Q: The target is a DUF7587 domain-containing protein from fungi of the leotiomyceta group, and the binder is a 69-residue minibinder. What is known about the structures and the binding?
Target sequence: MGKRRYYEFQEESDDGSEDSESDFWDELVHLPDYQVENPSKQMFRVIASYPSGHEYNGDNHQPRPDSDDTLEARYPGEAETWGNVWEHFWWKRHPTPFISFFNNFETAIRWKDQFIRKGADEVHIFCYNTKYVGDLLDAHELAQEIERERSIRLGNRHQYEYLVCHMIDGRHCAGAYVFTE
Starting binder sequence: MLSAEMEEEYAEEIVEGVLSSKNGRLRVDLPVTISDMSRILFLVEDIIDVRYEVKRVNGKTRLLIEVVR

The two are predicted to dock like this:
């Protein structure tokens, strides 16, 4: 029953059958089809910090930014496959080549509140300028394609989300909103 | 919630303040919410290239802002 499902991905059979559904996850996303056409001027990334020994410190699925000039995905060398999009949306501790941003501040605030409720002692909402970002992907459209191909319901969970592939230059970061306990 | 006119007035004051600053930096505490500040900074970013940090301090919203060359 929930809107988000954890479906076991079936292993590919070696009996020579036409299991075309498993091939979808290995296919590359055709990135031009999913570019955001009219991006907001700004996008927001929420990074939570937890006290030492807190359970979420060992399972933080959001990449931590490089402290200098570049934010990298957790696995920046990995290919942009549909399997990696799926792992990013429903991830079970696997790093992906994608970085998530919200296209509006209110969504970022709701996530910040969630992290605080789960024990974060500091949360940053970083504001990034979308101008000249190379591959800025519409996460909602990616989610809709997965829904069509796999008959899985993701709903509107990604409707305010953009994905950036691999890395984003720190010059796009205009600043941060800092929340402490 | 600030009106659009007040957001514009704050944005203009911030732009003027940081550009008039000797070192291109400004610290200001405004009686606005964090959400108000995000809308104000959206307008500031349309005018000049800046870097900033925002947090709540003593019931006000503190902005640390500097011009990027």
């Amino acid at each position: 029953m929930g809107k988000r499902r954890y479906y076991e991905f079936q292993e590919e059979s070696d009996d020579g059958s036409e299991d075309s559904e498993s091939d979808f996850w290995d296919e590359l996303v055709h990135l031009p089809d999913y570019q955001v056409e009219n991006p907001s001027k700004q996008m927001f990334r929420v990074i939570a910090s937890y006290p030492s020994g807190h359970e979420y410190n060992g399972d933080n699925h959001q990449p931590r930014p490089d402290s200098d000039d570049t934010l990298e995905a957790r696995y920046p060398g990995e290919a942009e496959t549909w399997g990696n999009v799926w792992e990013h949306f429903w991830w079970k501790r696997h790093p992906t080549p994608f970085i998530s941003f919200f296209n509006n501040f209110e969504t970022a605030i709701r996530w910040k509140d969630q992290f605080i409720r789960k024990g974060a002692d500091e949360v940053h909402i970083f504001c990034y300028n979308t101008k000249y970002v190379g591959d800025l992907l519409d996460a909602h459209e990616l989610a809709q394609e997965i829904e069509r191909e796999r008959s899985i319901r993701l709903g509107n969970r990604h409707q305010y989300e953009y994905l950036v592939c691999h890395m984003i230059d720190g010059r796009h970061c205009a600043g941060a909103y800092v929340f402490t306990e | 919630m600030l009106s659009a006119e007040m957001e514009e007035e704050y944005a203009e004051e911030i732009v003027e303040g940081v550009l008039s600053s000797k070192n291109g930096r400004l610290r200001v505490d405004l009686p606005v919410t964090i959400s108000d500040m995000s809308r104000i900074l959206f307008l500031v970013e349309d005018i000049i290239d800046v870097r900033y940090e925002v947090k709540r301090v003593n019931g006000k919203t503190r902005l640390l802002i500097e011009v990027v060359r």

A: Everything discussed here, from the shapes of the complexes to the effects of mutations, is a computer prediction, and none of it has been measured in a laboratory. Whether any of these designs really binds is unknown.

Q: How does the starting design sit on the target?

A: In the model it uses two elements, its second helix and its second strand. On the helix, Ile34 lies against the target's Phe105, Tyr177 and Phe179, and Ser38 against Phe105 and Tyr177. Further along, Phe42 rests on the target's Lys41 and Gln42, Glu45 hydrogen-bonds to Gln42, and Asp46 forms a salt bridge with Lys41. The binder's strand runs beside a target strand: the backbones of Tyr52 and Val54 hydrogen-bond with those of the target's Ala174, Ala176 and Val178. The side chain of Tyr52 covers Ala174, Gly175 and Tyr177, that of Val54 meets Tyr177, and Glu53 and Lys55 both lie against Val178.

Q: Take S38H + R51K first, made on the starting design. One is on the helix, the other at the start of the strand's contact region. What happens?

A: The pair is expected to enhance affinity, so both mutations are carried forward. Ser38 is small and touches only Phe105 and Tyr177. His38 keeps those neighbours, adds the target's Phe44, and hydrogen-bonds to Tyr177. Arg51 makes only faint contact with the target's Gly170, Arg171, Cys173 and Ala174, whereas the side chain of Lys51 hydrogen-bonds to the backbone of Gly170 and Cys173. A likely reason is that an aromatic, polar histidine suits a patch of aromatic residues better than a small serine. The two changes came together, so their shares can't be separated.

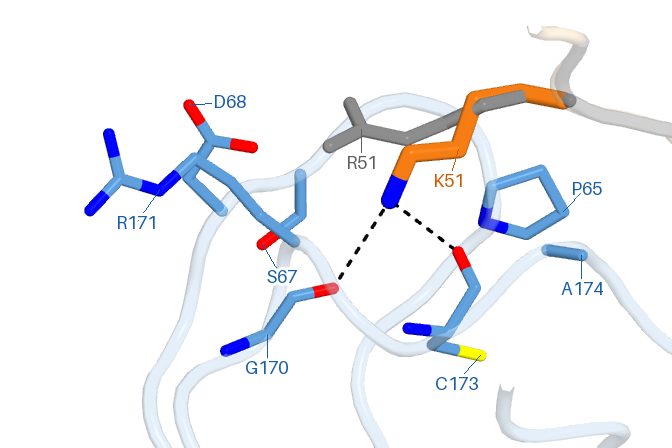
R51K in close-up, with the old side chain in gray, the new one in orange and target residues including Gly170, Cys173 and Ala174 in blue. Dashes in these pictures mark polar contacts in a single prediction; the text follows the consensus of the predictions, so the two can differ.

Q: Now I34Y + Y52S, on the best design so far. Ile34 faces Phe105, Tyr177 and Phe179, and Tyr52 covers Ala174, Gly175 and Tyr177. What does the double mutation do?

A: It is predicted to be very harmful, and the best design so far stays as it was. The model no longer places the binder reliably on the target, so there are no new contacts to read. One plausible cause is that serine is too small and polar to replace the cover tyrosine gives, but Ile34 changed as well, and this design can't say which mutation matters more.

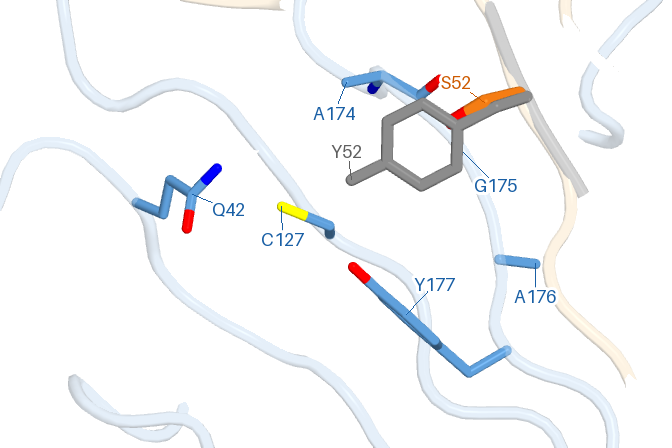
Y52S in close-up, laid onto the earlier design's pose, near the target's Ala174, Gly175 and Tyr177.

Q: Next, F42S + R56P. Phe42 lies on the target's Lys41 and Gln42, while Arg56, near the end of the strand, has no steady contact. How does this pair fare?

A: Computed binding goes up, and Ser42 and Pro56 join the best design so far. Ser42 gives up the phenylalanine's packing but hydrogen-bonds to the target's Lys41 through both its backbone and its side chain. Pro56 now rests on the target's Phe179, and Glu45 gains a hydrogen bond to Asn129. It may be that a small polar residue suits the charged, polar surface around Lys41 better than a greasy ring does. Again, the two mutations are not tested apart.

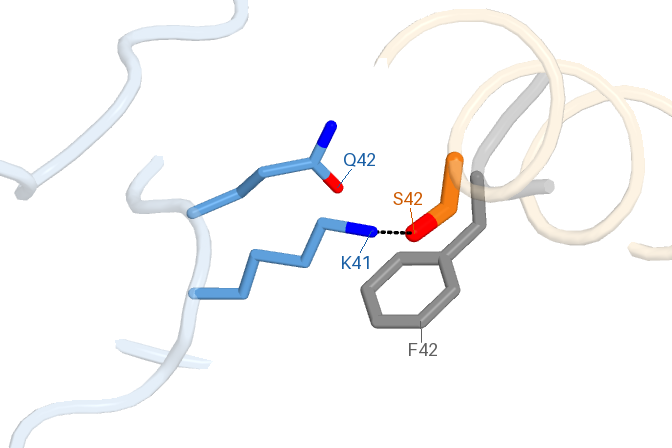
F42S in close-up, beside the target's Lys41 and Gln42.

Q: What about S42L + V54K? This changes the new Ser42, along with Val54, whose backbone pairs with Ala176 and Val178 and whose side chain meets Tyr177.

A: This design underperforms in silico by a wide margin, and neither mutation is kept. No dependable placement on the target remains. Lysine puts a charge where a small greasy side chain had been facing Tyr177, which could well be costly. Leucine also removes the polar group that reached Lys41, so the blame can't be assigned with certainty.

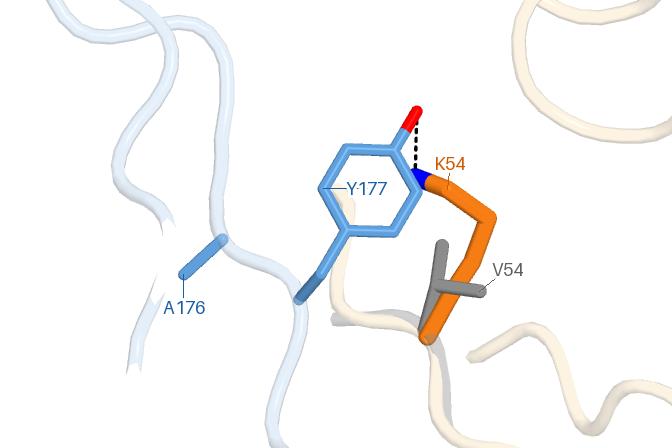
V54K in close-up, near the target's Ala176 and Tyr177.

Q: Then L41M + D46S, both on the helix. Leu41 only grazes Tyr177, and Asp46 holds the salt bridge with Lys41. What is the effect?

A: The pair is predicted to be harmless, with binding about level, so the best design so far is unchanged. Met41 grazes Tyr177 just as leucine did. Ser46 has no charge and loses the salt bridge. Ser42's hydrogen bonds to Lys41 and Ile34's contact with Tyr177 also disappear, while Lys51 picks up contact with Ala174. The contacts alone would suggest a loss, so they don't explain the level result. Perhaps the polar links to Lys41, at the edge of the site, count for less than they seem to.

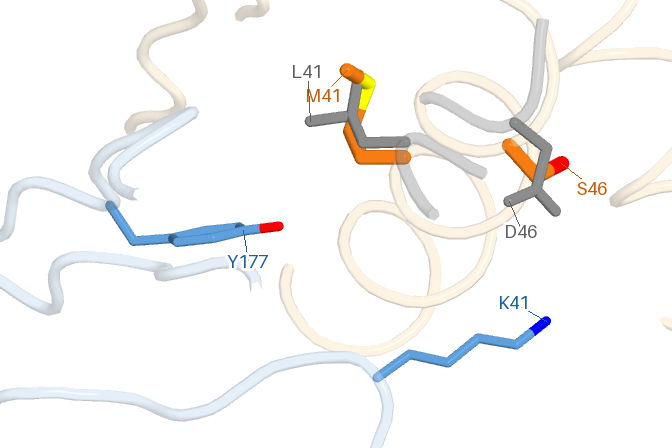
L41M and D46S in close-up, near the target's Tyr177 and Lys41.

Q: Consider S35N alone. Ser35 sits on the helix and scarcely meets the target's Phe105.

A: Computed binding holds steady, and Ser35 stays. The larger asparagine does lie against Phe105, yet this brings no predicted gain. An inference is that a polar side chain gets little from an aromatic ring here, so more contact is not automatically better contact.

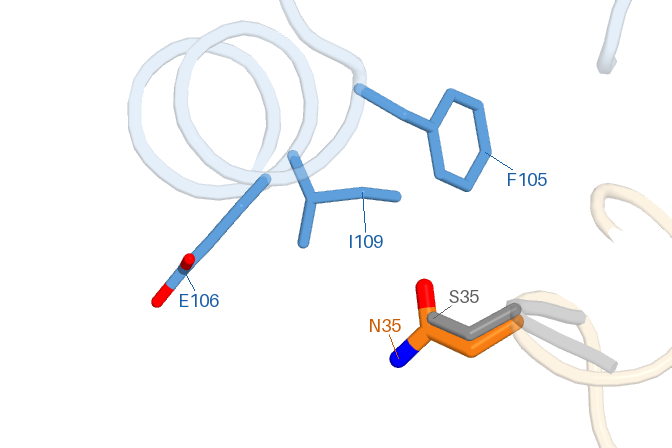
S35N in close-up, near the target's Phe105, Glu106 and Ile109.

Q: V54F returns to the middle of the strand, this time as a single mutation. Does a large aromatic side chain work in place of valine?

A: It is expected to reduce affinity severely, and Val54 remains. The predicted complex loses its reliable pose. Since phenylalanine is as greasy as valine but much bulkier, size is the likely problem. Here the loss belongs to position 54 alone.

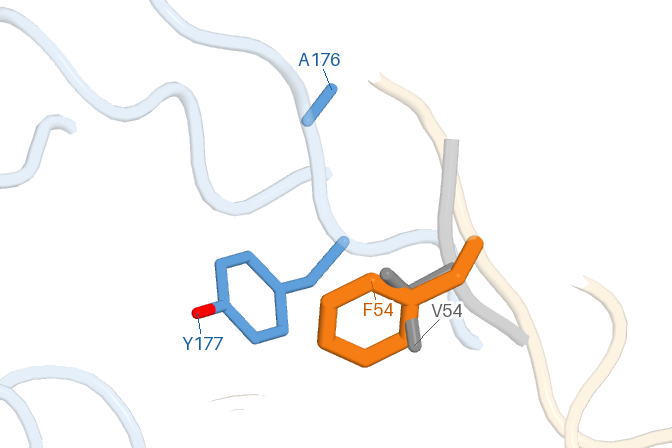
V54F in close-up, near the target's Ala176 and Tyr177.

Q: And V50Y? Val50 comes just before the main contacts of the strand and only brushes the target's Ala174.

A: Computed binding goes down, so valine is retained. Tyr50 still only brushes Ala174, meaning the added bulk wins no new contact. Ser42's side chain loses its hydrogen bond to Lys41, but that same loss came with no penalty in L41M + D46S. The contacts therefore leave the drop largely unexplained.

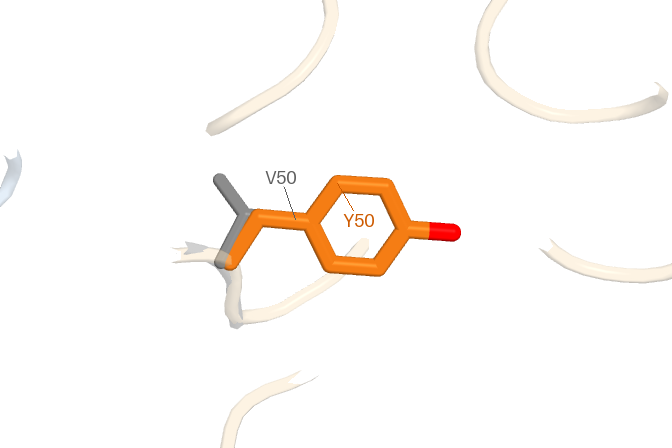
V50Y in close-up, with no target residue near enough to be drawn.

Q: K51R + V54I makes two conservative swaps on the strand. Lys51 hydrogen-bonds to the backbone of Cys173, and Val54 is in its usual place. What follows?

A: The pair is predicted to be harmful, and both original residues stay. Arg51 loses the hydrogen bond to Cys173 and only skims Pro65, Asp66 and Ala174. Ile54 keeps all of valine's contacts, so the visible loss is at position 51. Around it, His38 and Tyr52 both lose their packing on Tyr177, and Glu45 loses Asn129, although Tyr52 gains a hydrogen bond to Gln42. Lysine and arginine carry the same charge, so shape probably matters here, but isoleucine's extra bulk can't be cleared of blame.

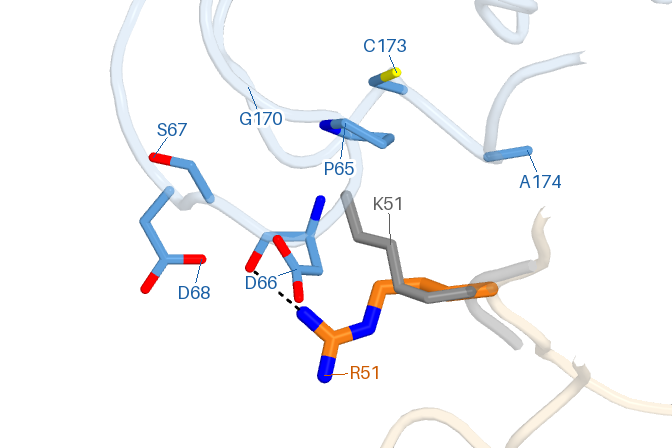
K51R in close-up, near the target's Pro65, Asp66, Cys173 and Ala174.

Q: Now K55R, a single mutation on the strand. Lys55 lies along the target's Val178. Does arginine change anything?

A: It outperforms in silico, and Arg55 becomes part of the best design so far. The listed contact is the same before and after, packing on Val178, so the contacts don't show where the gain comes from. Arginine's longer side chain may simply cover that valine better.

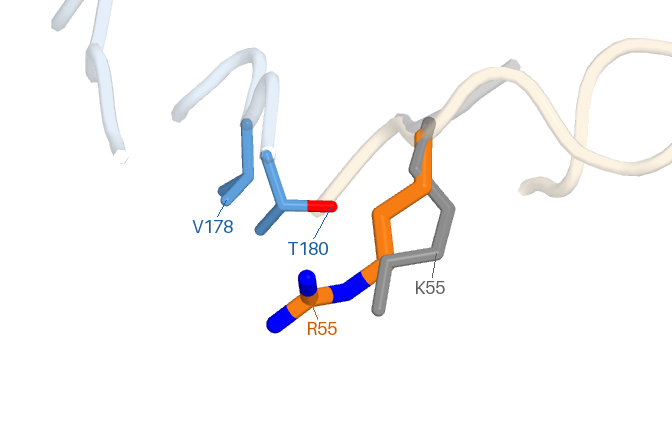
K55R in close-up, near the target's Val178 and Thr180.

Q: Y52N + R55E changes two strand residues at once, Tyr52 and the new Arg55. What does the model show?

A: Binding is predicted to suffer badly, and neither mutation is adopted. The binder shifts on the target, and neither Asn52 nor Glu55 keeps a steady contact. Lys51 loses its hydrogen bonds to Gly170 and Cys173, and Glu45 loses the one to Asn129. Asparagine lacks the tyrosine's broad ring, and glutamate reverses the charge at position 55. Either could contribute, and this design doesn't separate them.

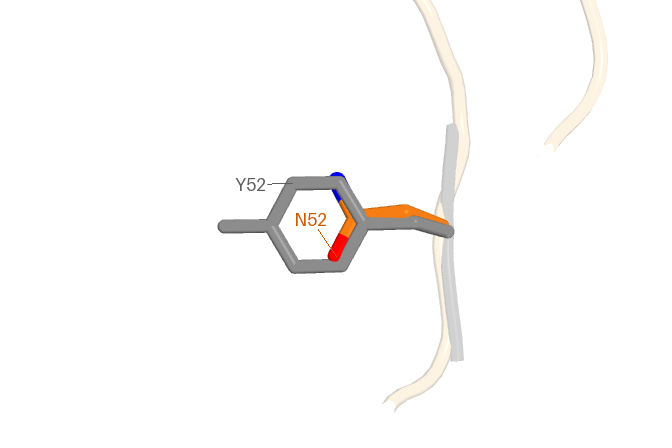
Y52N in close-up, with the old binder laid onto the shifted pose and no target residue near enough to be drawn.

Q: Y52F makes a much smaller change at the same position, removing only the hydroxyl group. Is that hydroxyl needed?

A: Apparently not: the mutation is predicted to be harmless, neither better nor worse, and tyrosine stays by default. Phe52 keeps the backbone pairing with Ala174 and Ala176 and the packing on Ala174, Gly175 and Tyr177, while also touching Cys127 and Ala176. The aromatic ring seems to be the part that matters.

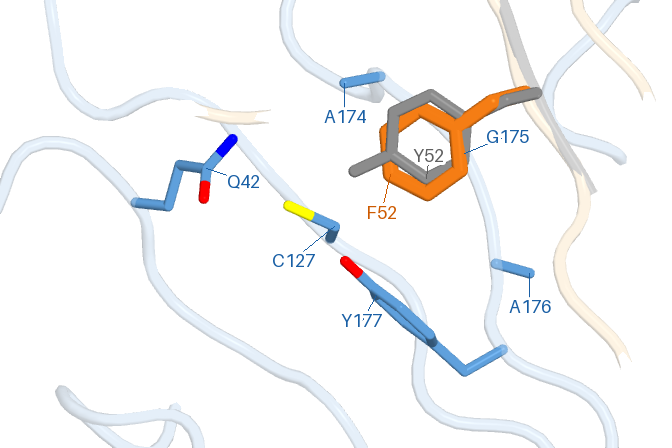
Y52F in close-up, near the target's Cys127, Ala174, Gly175 and Tyr177.

Q: Y52E puts a charged side chain there instead. How does it compare?

A: It is expected to reduce affinity drastically, and Tyr52 is kept. The model finds no trustworthy pose. As a single mutation, it ties the loss to position 52, where a negative charge is probably a poor substitute for a ring lying over Ala174, Gly175 and Tyr177.

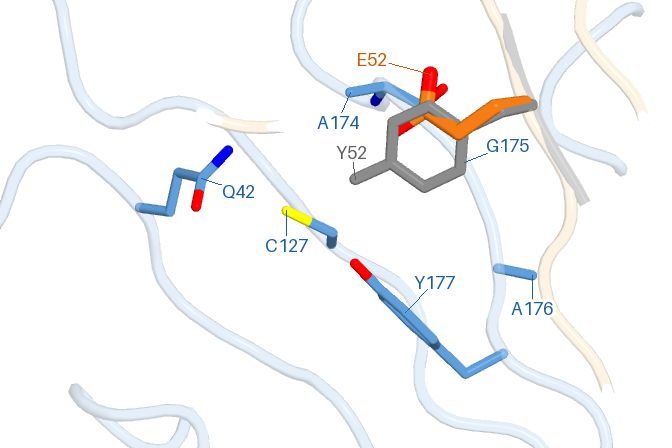
Y52E in close-up, laid onto the earlier design's pose, near the target's Ala174, Gly175 and Tyr177.

Q: E53D + R55S shortens two neighbouring side chains that both lie against Val178. What is the result?

A: Computed binding goes down steeply, and the best design so far keeps Glu53 and Arg55. Asp53 no longer rests on Val178 and just brushes Ala176, while Ser55 scarcely meets Val178. Shorter side chains probably leave that valine exposed, though the two mutations can't be ranked against each other.

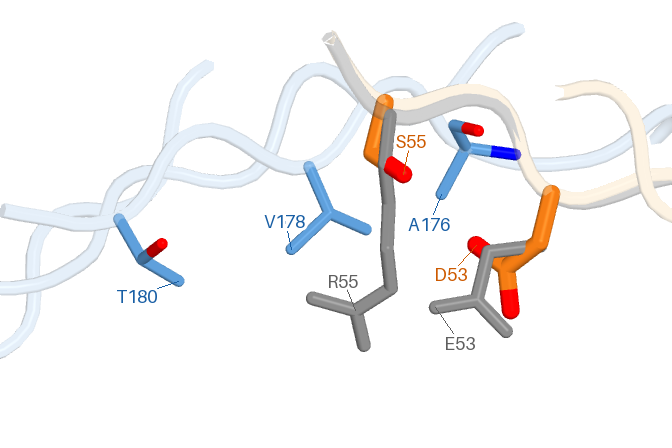
E53D and R55S in close-up, near the target's Ala176, Val178 and Thr180.

Q: Last, P56Y. Pro56 lies against the target's Phe179. Could a tyrosine do more there?

A: It underperforms in silico, so proline stays. Tyr56 loses the contact with Phe179 and only grazes Val178. Though aromatic and larger, it seems not to settle on the phenylalanine as the compact proline does.

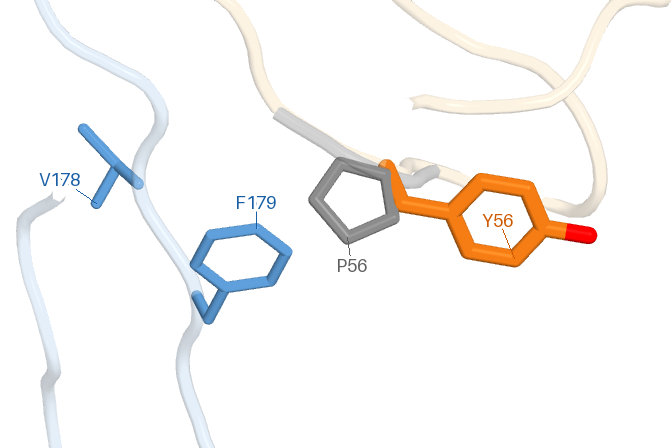
P56Y in close-up, near the target's Val178 and Phe179.

Q: Which design is the overall best, then?

A: It is the starting design with S38H, R51K, F42S, R56P and K55R, and it is predicted to bind far better than the start.
Final binder sequence: MLSAEMEEEYAEEIVEGVLSSKNGRLRVDLPVTISDMHRILSLVEDIIDVKYEVRPVNGKTRLLIEVVR

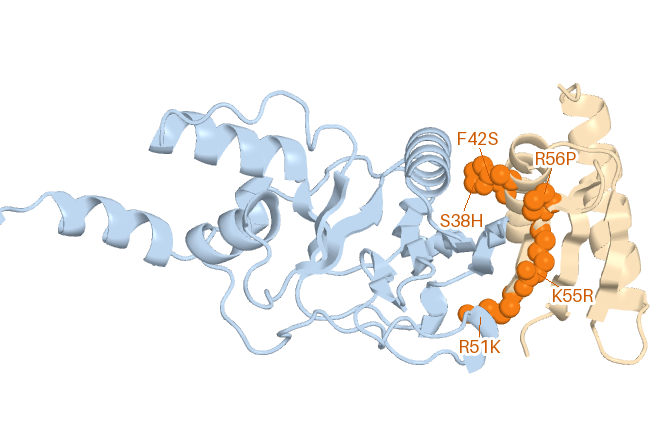
The whole final complex, with the target in pale blue, the binder in pale orange and the changed side chains as orange spheres.

Q: What does this target want from a binder?

A: The predictions favor a strand that pairs with the target's Ala174 to Val178, backed by a helix over Phe105 and Tyr177. Position 52 needs an aromatic ring, with or without a hydroxyl; glutamate fails there alone, and serine and asparagine fail in pairs. Position 54 favors valine: phenylalanine is clearly too much, while lysine and isoleucine are doubtful because each came with another change. At 55, a long, positively charged side chain is favored, arginine over lysine, and serine or glutamate looks risky. Glu53 is best left alone, since its only variant came with R55S.

Lysine at 51 and proline at 56 look like good choices, as does valine at 50, where tyrosine adds bulk without contact. On the helix, histidine at 38 suits the aromatic patch and serine at 42 suits Lys41, though each arrived with a partner. Ile34 is worth keeping, with the same caution. Positions 35, 41 and 46 appear tolerant of the changes tried. Above all, avoid putting charge or excess bulk into the middle of the strand.